User: This site on an NAD-binding protein from Actinomycetes combines a strand edge, nonpolar helix faces and scattered charged groups. How can an 89-residue minibinder cover the greasy surface while satisfying the polar groups it buries?

The target sequence is: MLAAGPEELRERVAPVFAAVGSRTLWVSERPGDGHRLKLTANAWILSITAAAAQSVALADRLGLDPRLFLKAIAGAPADSAYAQLKGRNMIEGVFEPAFALGGAVKDAELILDTVRGAGLDERLIRAVHDQFRSAARAGHAEEDMAAVIRATRGEGSRTARSGLP

The starting binder is: GFSIPNEGDLEDGVLMLFADEEESSPFPEPFIVAELDETEIDIEIDAPTKEEAIEIARKLAEEFEKMGYPLLDEDGNEITFEEFEEELQ

In silico complex, binder last:
């Protein structure tokens, strides 16, 4: 749970938050900062998913078993439980939505606007957004966000360049 | 995720439960955001399933009711959790 608000309210509500069994991070005294930190975490999750797609697709195109990529990072400092989860879905072709790719496009647009307004370099988030949007335009908005790998592989745009027999 | 706006600003104990039934969470676990100010407590619950979100909302509503903070609908009227749950259907 991410919580923000005046310190005197924390003592009143802390027993309630404990009763629901979730760990609470008190972000700040400013209301709205809980949602700001959620947006920051969403930027991380979308970026991990896009990066996992890149590594899985690269391993496959180089003639490797992409499961070896997931094994190579497992338990190492470069590992991510989310990359393991989404990477397995990408390899197995399982795109039943846990989080719809269309939702990832919307989140990436909000994150991109926020990055711009904060004066940060937008190039990473713009690339992430572009890949999610490309997959959505190709008809995958109702699939899990892991379907971003379809844009990574160049599905839907390959015919003009590689249509030779 | 579930979301119900609250427009009833009372001096004490306004609980708003926020759940958007059309959006799931990108997190594999429930993700809860609470924003607190002097007049209200807004809680957004994003969970992998609607059933998980409803159960968390139920526990929150029960505990806040014990503290004297009744659940309100978007018109500012007191509502039971069962009535809130029916509105999500």
């Amino acid at each position: 749970m991410l919580a923000a608000g005046p310190e005197e309210l924390r003592e009143r509500v802390a027993p309630v938050f404990a009763a629901v069994g979730s760990r609470t991070l008190w972000v700040s005294e400013r209301p709205g900062d809980g949602h700001r930190l959620k947006l920051t975490a969403n930027a991380w999750i979308l970026s991990i998913t896009a990066a996992a797609a890149q590594s899985v697709a690269l391993a496959d195109r180089l003639g490797l078993d992409p499961r070896l990529f997931l094994k190579a990072i497992a338990g190492a400092p470069a590992d991510s439980a989310y990359a393991q989860l989404k990477g397995r879905n990408m390899i197995e072709g399982v795109f039943e939505p846990a989080f719809a790719l269309g939702g990832a496009v919307k989140d990436a647009e909000l994150i991109l606007d926020t990055v711009r307004g904060a004066g940060l370099d937008e190039r990473l988030i713009r690339a992430v957004h572009d890949q999610f949007r490309s997959a959505a335009r190709a008809g995958h908005a109702e699939e899990d966000m892991a379907a971003v790998i379809r844009a990574t592989r160049g599905e839907g745009s390959r015919t003009a360049r590689s249509g030779l027999p | 995720g579930f979301s119900i706006p609250n427009e009833g600003d009372l001096e004490d104990g306004v609980l708003m439960l926020f759940a958007d039934e059309e959006e799931s969470s990108p997190f594999p676990e429930p993700f809860i955001v609470a924003e607190l100010d002097e007049t209200e407590i807004d809680i957004e619950i994003d969970a992998p399933t609607k059933e998980e979100a409803i159960e968390i909302a139920r526990k929150l509503a029960e505990e806040f009711e014990k503290m004297g903070y009744p659940l309100l609908d978007e018109d500012g009227n007191e509502i039971t959790f069962e009535e809130f749950e029916e509105e999500l259907q």

Reply: The starting design pairs a strand with the backbone of target Leu2 and Ala4, lays a helix against target Val16 and Val20, and extends a loop toward target Ile45 and Tyr82. Every structure and every effect on binding here is a computational prediction, not a measurement. Each candidate is compared with the parent sequence, meaning the best design so far, and all substitutions are in the binder.

User: On the pairing strand, binder Glu35 hydrogen-bonds to the backbone of target Gly32, Gly34 and His35, and to that histidine's side chain. True or false: p.Glu35Asn strengthens predicted binding.

Reply: False; predicted binding gets weaker. No reliable bound arrangement emerges. Glutamate sits at the start of a target helix, where backbone NH groups favor a negative charge, and asparagine probably lacks the necessary reach and charge.

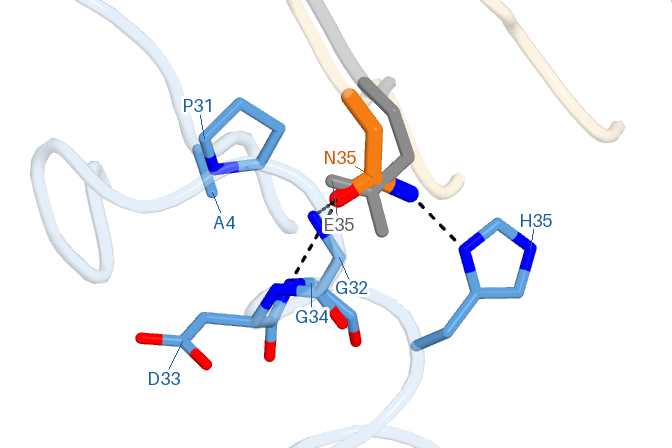
The p.Glu35Asn site, with the old side chain gray, the new one orange, and target residues including Gly32, Gly34 and His35 blue. Only one of the repeated predictions is pictured each time, with dashes for its possible hydrogen bonds; a bond that most other predictions lack is treated as absent in the text.

User: True or false: p.Glu35Leu, replacing the same helix-capping glutamate, would outperform the parent sequence.

Reply: False, it is predicted to underperform. Its placement is uncertain, but a leucine side chain cannot hydrogen-bond, which likely leaves the helix end unsatisfied.

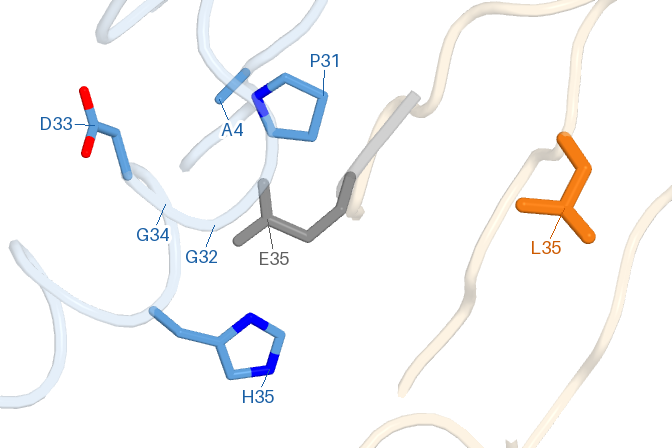
The p.Glu35Leu variant laid onto the parent pose, near target Gly32, Gly34 and His35.

User: Binder loop residue Ser24 only grazes target Ala98 and Phe99. Is p.Ser24Ile harmful or helpful?

Reply: Neither, according to the prediction. Isoleucine rests against target Ala98, but this peripheral contact seems to add little, and serine stays.

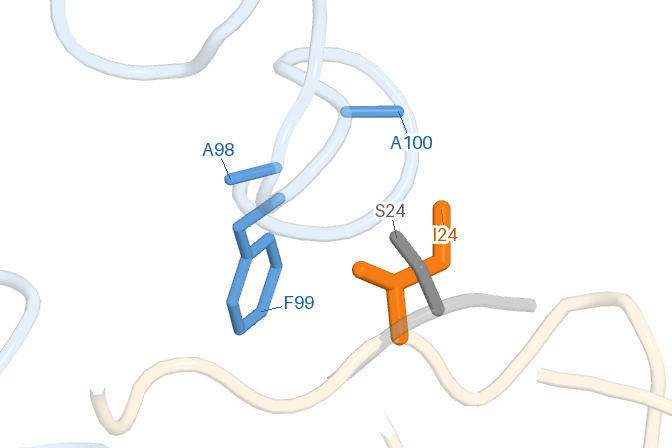
The p.Ser24Ile site beside target Ala98, Phe99 and Ala100.

User: Binder Glu35 caps the target helix, while Ile43, on another binder strand, brushes target Phe17. What is the expected affinity change for p.Glu35Tyr + p.Ile43Val?

Reply: A predicted decrease, with no dependable pose. Losing the carboxylate is a plausible cause, given the earlier candidates, but the two effects are not separated.

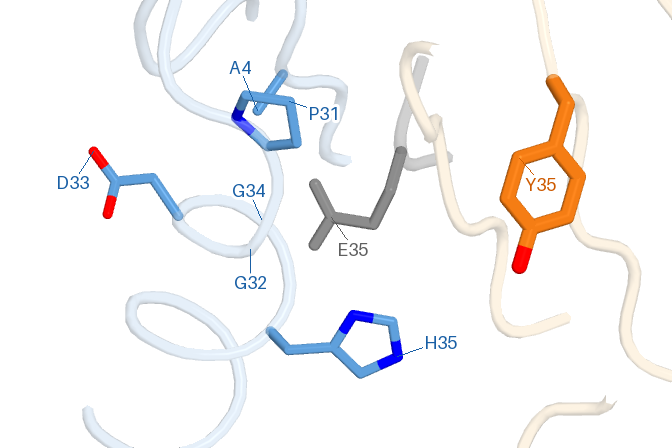
The p.Glu35Tyr substitution laid onto the parent pose, near target Gly32, Gly34 and His35.

User: Binder Leu36 pairs its backbone with target Ala4 and nestles against that residue, Leu9, Val13 and Trp26. Does p.Leu36Val sacrifice predicted binding strength?

Reply: No, modelled strength is preserved. Valine keeps the pairing and still meets target Leu9, Val13 and Trp26, so a smaller aliphatic group seems adequate. Elsewhere, binder Tyr69 loses its hydrogen bond to target Arg12, and binder Glu38 nears the like-charged target Glu8. The parent sequence stays.

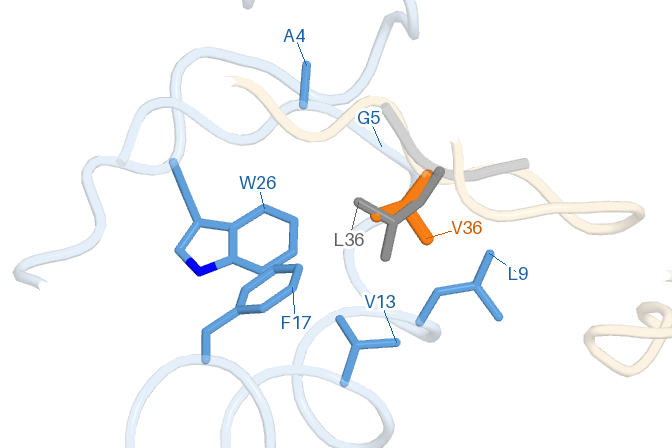
The p.Leu36Val site among target Ala4, Leu9, Val13 and Trp26.

User: Binder loop residue Phe27 leans on target Ile45. Is p.Phe27Tyr a predicted gain-of-affinity substitution?

Reply: Yes, computed affinity improves. Tyrosine retains that contact, touches target Asn42 and hydrogen-bonds to its side chain and backbone. The hydroxyl probably adds a polar anchor without costing ring packing. Tyr27 joins the parent sequence.

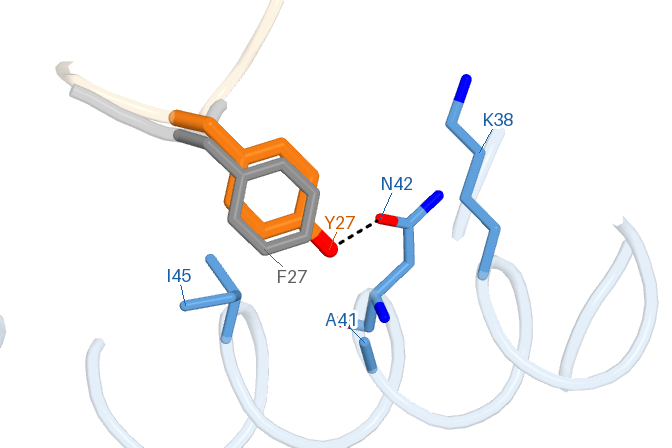
The p.Phe27Tyr site with target Lys38, Ala41, Asn42 and Ile45.

User: Asn6, in the binder's first strand, has no persistent target contact. True or false: p.Asn6Leu strengthens predicted binding.

Reply: True, predicted binding improves, and Leu6 is carried forward. Leucine makes no lasting contact either, so the effect is presumably indirect. Elsewhere, binder Gly1 and Leu10 gain backbone hydrogen bonds to target Ala98 and Arg12 respectively, and binder Ile41 reaches target Phe17. Binder Phe64 and Met67 lose their respective contacts with target Val13 and Arg12.

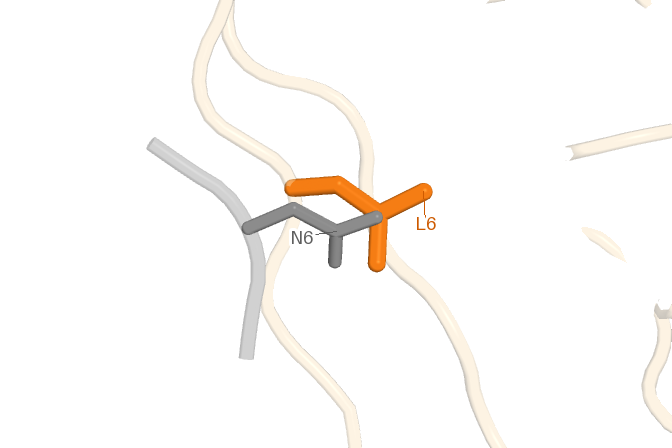
The p.Asn6Leu site, with no target residue close enough to draw.

User: Binder Ala34 pairs with target Leu2 and Ala4 and touches target Ala3 and Phe17. Binder loop residue Tyr69 hydrogen-bonds to target Arg12. True or false: p.Ala34Ile + p.Tyr69Leu would outperform the parent sequence.

Reply: False, it is expected to underperform. Ile34 keeps alanine's contacts and adds target Met1, while Leu69 disengages. Binder Glu35 loses packing against target Gly34, as does binder Leu36 against target Val13. Crowding along the strand or the missing hydrogen bond could be responsible.

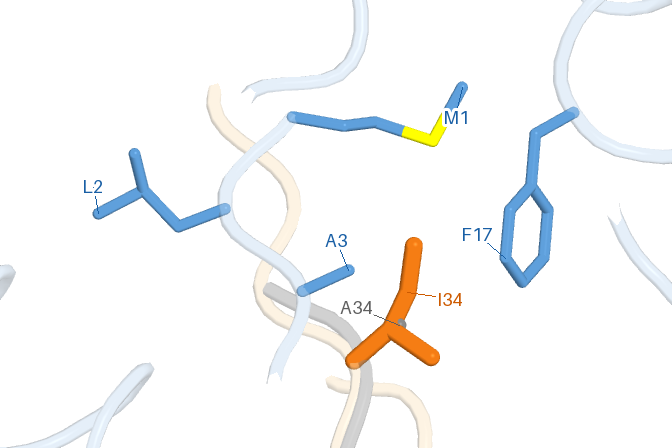
The p.Ala34Ile site with target Met1, Leu2, Ala3 and Phe17.

User: Binder Leu36 sits among target Leu9, Val13 and Trp26. Does p.Leu36Lys sacrifice predicted binding strength?

Reply: Yes, a great deal of predicted strength is lost. The binder cannot be placed with confidence. A likely reason is the cost of stripping water from a charge in a nonpolar pocket.

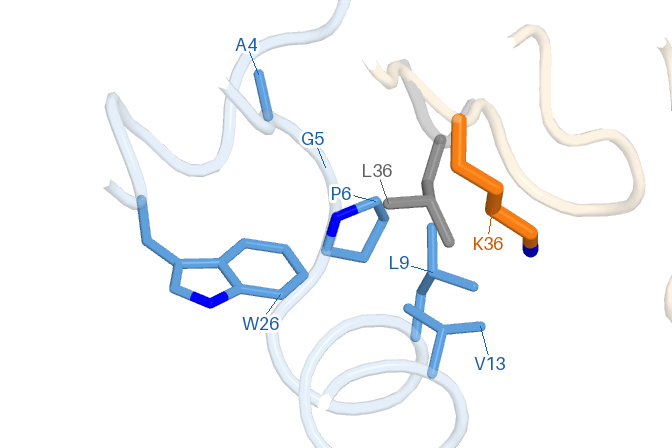
The p.Leu36Lys site with target Leu9, Val13 and Trp26.

User: Binder loop residue Leu10 lies against target Arg12 and makes a backbone hydrogen bond to it, while binder Leu36 fills that pocket. Is p.Leu10Arg + p.Leu36Arg a predicted gain-of-affinity pair?

Reply: No, it sharply reduces computed affinity and leaves no trustworthy pose. Arg36 may suffer as lysine does, and Arg10 may repel target Arg12, but neither is tested alone.

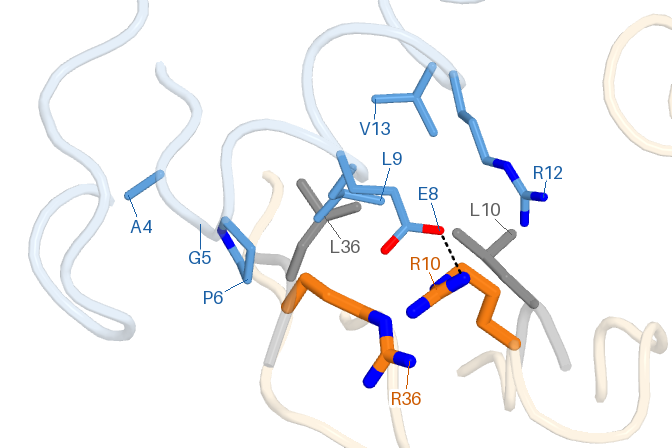
The p.Leu10Arg + p.Leu36Arg sites with target Glu8, Leu9, Arg12 and Val13.

User: Binder loop residue Ser25 skims target Ala98 and Phe99, and binder Tyr27 engages target Asn42 and Ile45. True or false: p.Ser25Asp + p.Tyr27Phe strengthens predicted binding.

Reply: False; modelled binding weakens. Yet Asp25 forms a salt bridge with target Lys38, Phe27 contacts target Lys38, Ala41, Asn42 and Ile45, and binder Pro26 also meets that isoleucine. Losing the tyrosine hydrogen bond may outweigh these additions, consistent with the earlier single substitution, although aspartate could carry its own cost.

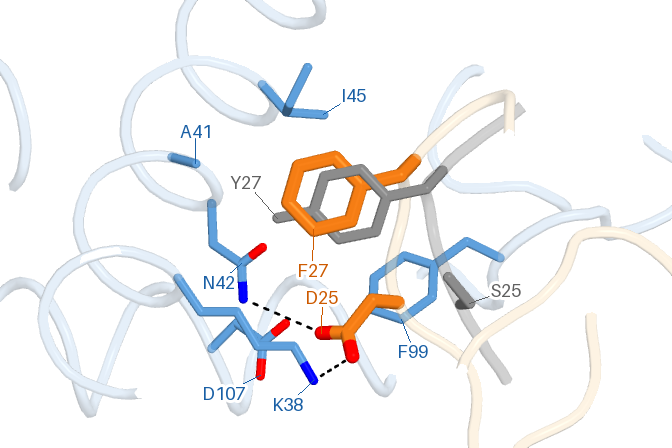
The p.Ser25Asp + p.Tyr27Phe sites with target Lys38, Asn42, Ile45 and Phe99.

User: Binder Leu10 contacts target Arg12. Binder Pro26 rests on target Phe99, with a backbone hydrogen bond to target Tyr82. True or false: p.Leu10Glu + p.Pro26Val would outperform the parent sequence.

Reply: False, it is predicted to fall far short. Glu10 trades its backbone hydrogen bond to target Arg12 for a salt bridge, and Val26 keeps proline's contacts while adding target Ile45. Binder Tyr27 gains target Ala41, but binder Ile41 leaves target Phe17. These contacts hardly explain so large a drop; lost loop rigidity is one possibility.

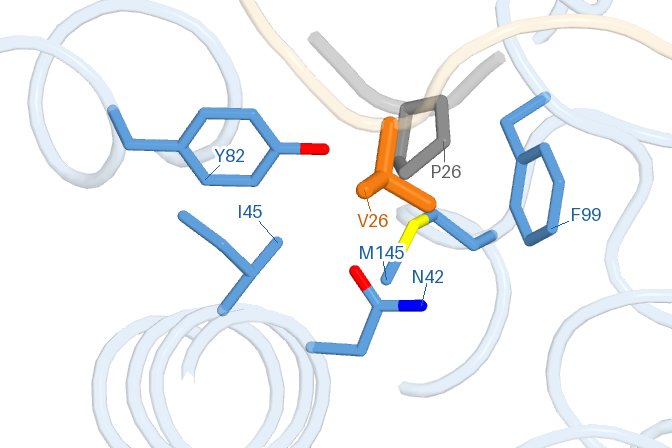
The p.Pro26Val site with target Ile45, Tyr82 and Phe99.

User: Is p.Leu36Ser, replacing the side chain against target Leu9, Val13 and Trp26, harmful or helpful?

Reply: Very harmful, by the prediction. Backbone pairing with target Ala4 survives, but serine touches only Leu9 of that pocket. Binder Asp37 also leaves target Pro31, while binder Lys59 gains target Val20. Since valine is tolerated, serine is probably too small and polar.

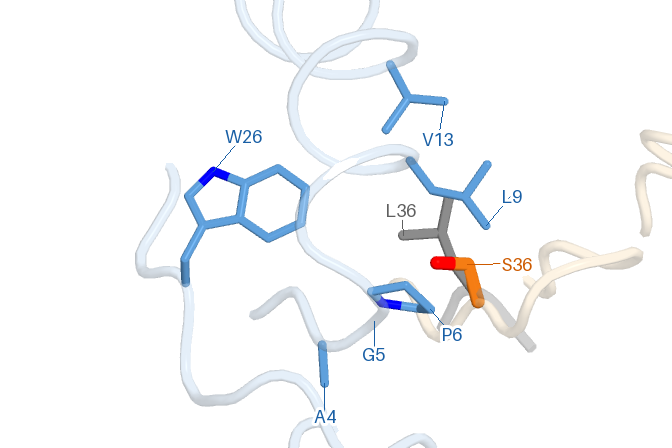
The p.Leu36Ser site with target Ala4, Leu9, Val13 and Trp26.

User: Binder strand residue Ile32 touches target Met1 and pairs with target Leu2. What is the expected affinity change for p.Ile32Val?

Reply: A computed decrease. Valine keeps the same partners, so the contacts do not explain it. Perhaps the shorter side chain buries less surface.

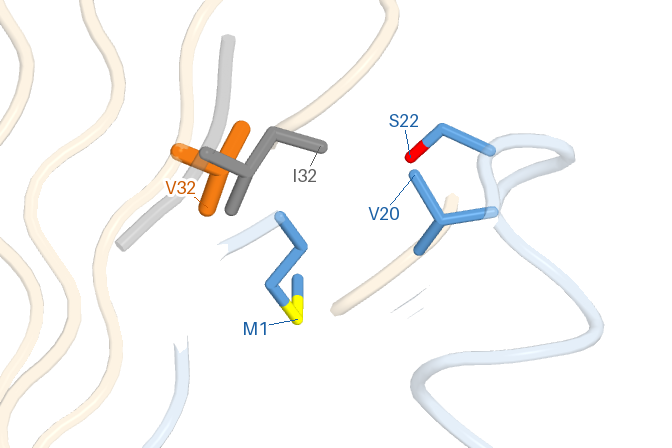
The p.Ile32Val site with target Met1, Val20 and Ser22.

User: Binder Pro26 engages target Tyr82 and Phe99. Does p.Pro26Glu sacrifice predicted binding strength?

Reply: Yes, modelled strength is sacrificed. Glutamate retains the backbone hydrogen bond to target Tyr82 but lies against target Ala98 instead of Phe99. Because the Val26 candidate also declines despite keeping that phenylalanine contact, proline's restraint of the loop may matter beyond its packing.

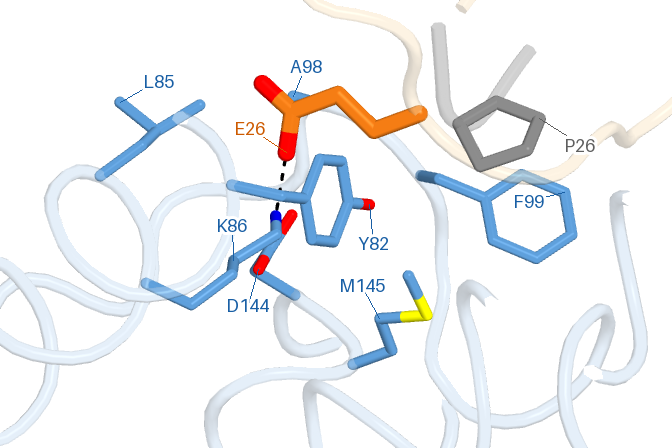
The p.Pro26Glu site with target Tyr82, Ala98 and Phe99.

User: Binder Glu35 hydrogen-bonds to target Gly32, Gly34 and His35. Is p.Glu35Ser a predicted gain-of-affinity substitution?

Reply: No, predicted affinity falls steeply. Serine bonds only to the backbone of target Gly32, and binder Glu44 loses its hydrogen bond to target His35. A short hydroxyl side chain apparently cannot span the helix end as glutamate does.

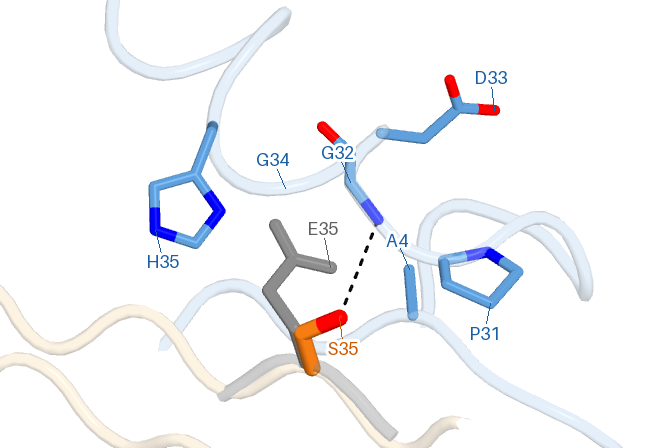
The p.Glu35Ser site with target Gly32, Gly34 and His35.

User: Binder Tyr27 hydrogen-bonds to target Asn42 and covers target Ile45, while binder strand residue Asp37 touches target Pro31. True or false: p.Tyr27Asp + p.Asp37Phe strengthens predicted binding.

Reply: False; computed binding gets much weaker. Asp27 loses the hydrogen bond and scarcely reaches target Ile45, whereas Phe37 still meets target Pro31. Removing tyrosine is a plausible cause, though its share is not isolated.

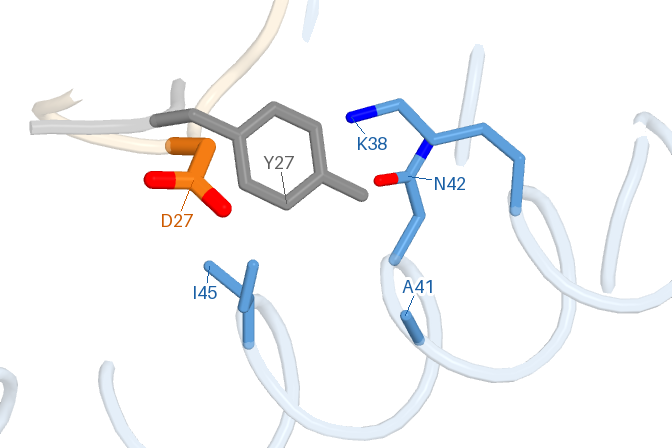
The p.Tyr27Asp site with target Lys38, Ala41, Asn42 and Ile45.

User: Binder loop residue Glu38 lightly contacts target Pro6 and Leu9, and binder helix residue Leu60 presses on target Val20. True or false: p.Glu38Pro + p.Leu60Ala would outperform the parent sequence.

Reply: True, it is predicted to outperform it, and both substitutions are kept. Pro38 has the same faint contacts, and Ala60 only grazes target Val16 and Val20. However, binder Ile32, Ile41 and Lys59 gain target Val20, Val13 and Ala19 respectively, while binder Glu35 and Asp37 lose packing against target Gly34 and Pro31. Alanine may let neighbors settle closer, or proline may stiffen the loop; neither can be credited alone.

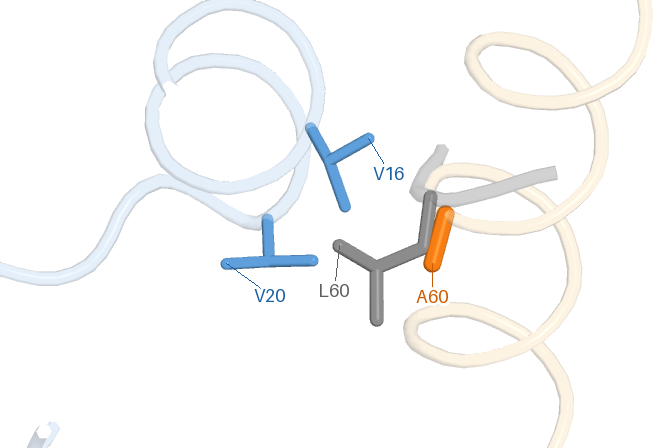
The p.Leu60Ala site with target Val16 and Val20.

User: Which design is best overall?

Reply: The one carrying p.Asn6Leu + p.Phe27Tyr + p.Glu38Pro + p.Leu60Ala. It is predicted to bind far better than the starting design, with a confidently modelled interface.

Its sequence is: GFSIPLEGDLEDGVLMLFADEEESSPYPEPFIVAELDPTEIDIEIDAPTKEEAIEIARKAAEEFEKMGYPLLDEDGNEITFEEFEEELQ

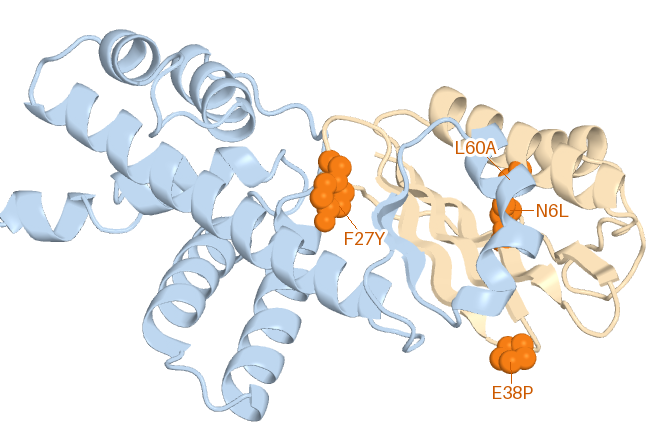
The whole final complex, with the target pale blue, the binder pale orange and side chains that differ from the start as orange spheres.

User: What does this target want from a binder?

Reply: The predictions favor a binder strand paired with target Leu2 and Ala4, with side chains matched to their surroundings. Binder position 35 calls for glutamate, whose long, charged side chain caps the target helix. Position 36 calls for leucine or valine against target Leu9, Val13 and Trp26. Isoleucine is preferred to valine at 32, and alanine is the safer choice at 34, although the evidence there comes from a paired substitution.

In the binder loop, they favor proline at 26 and tyrosine at 27, whose ring covers target Ile45 while its hydroxyl can bond to target Asn42. Binder Leu6, and Pro38 together with Ala60, appear to help indirectly. Binder Glu44 and Asp46 form salt bridges with target Lys38 in both the starting and final designs, but their importance is untested.

The predictions disfavor neutral replacements for binder Glu35, positive or small polar residues at 36, and removal of either Pro26 or Tyr27. New salt bridges do not rescue the candidates that give up those loop residues.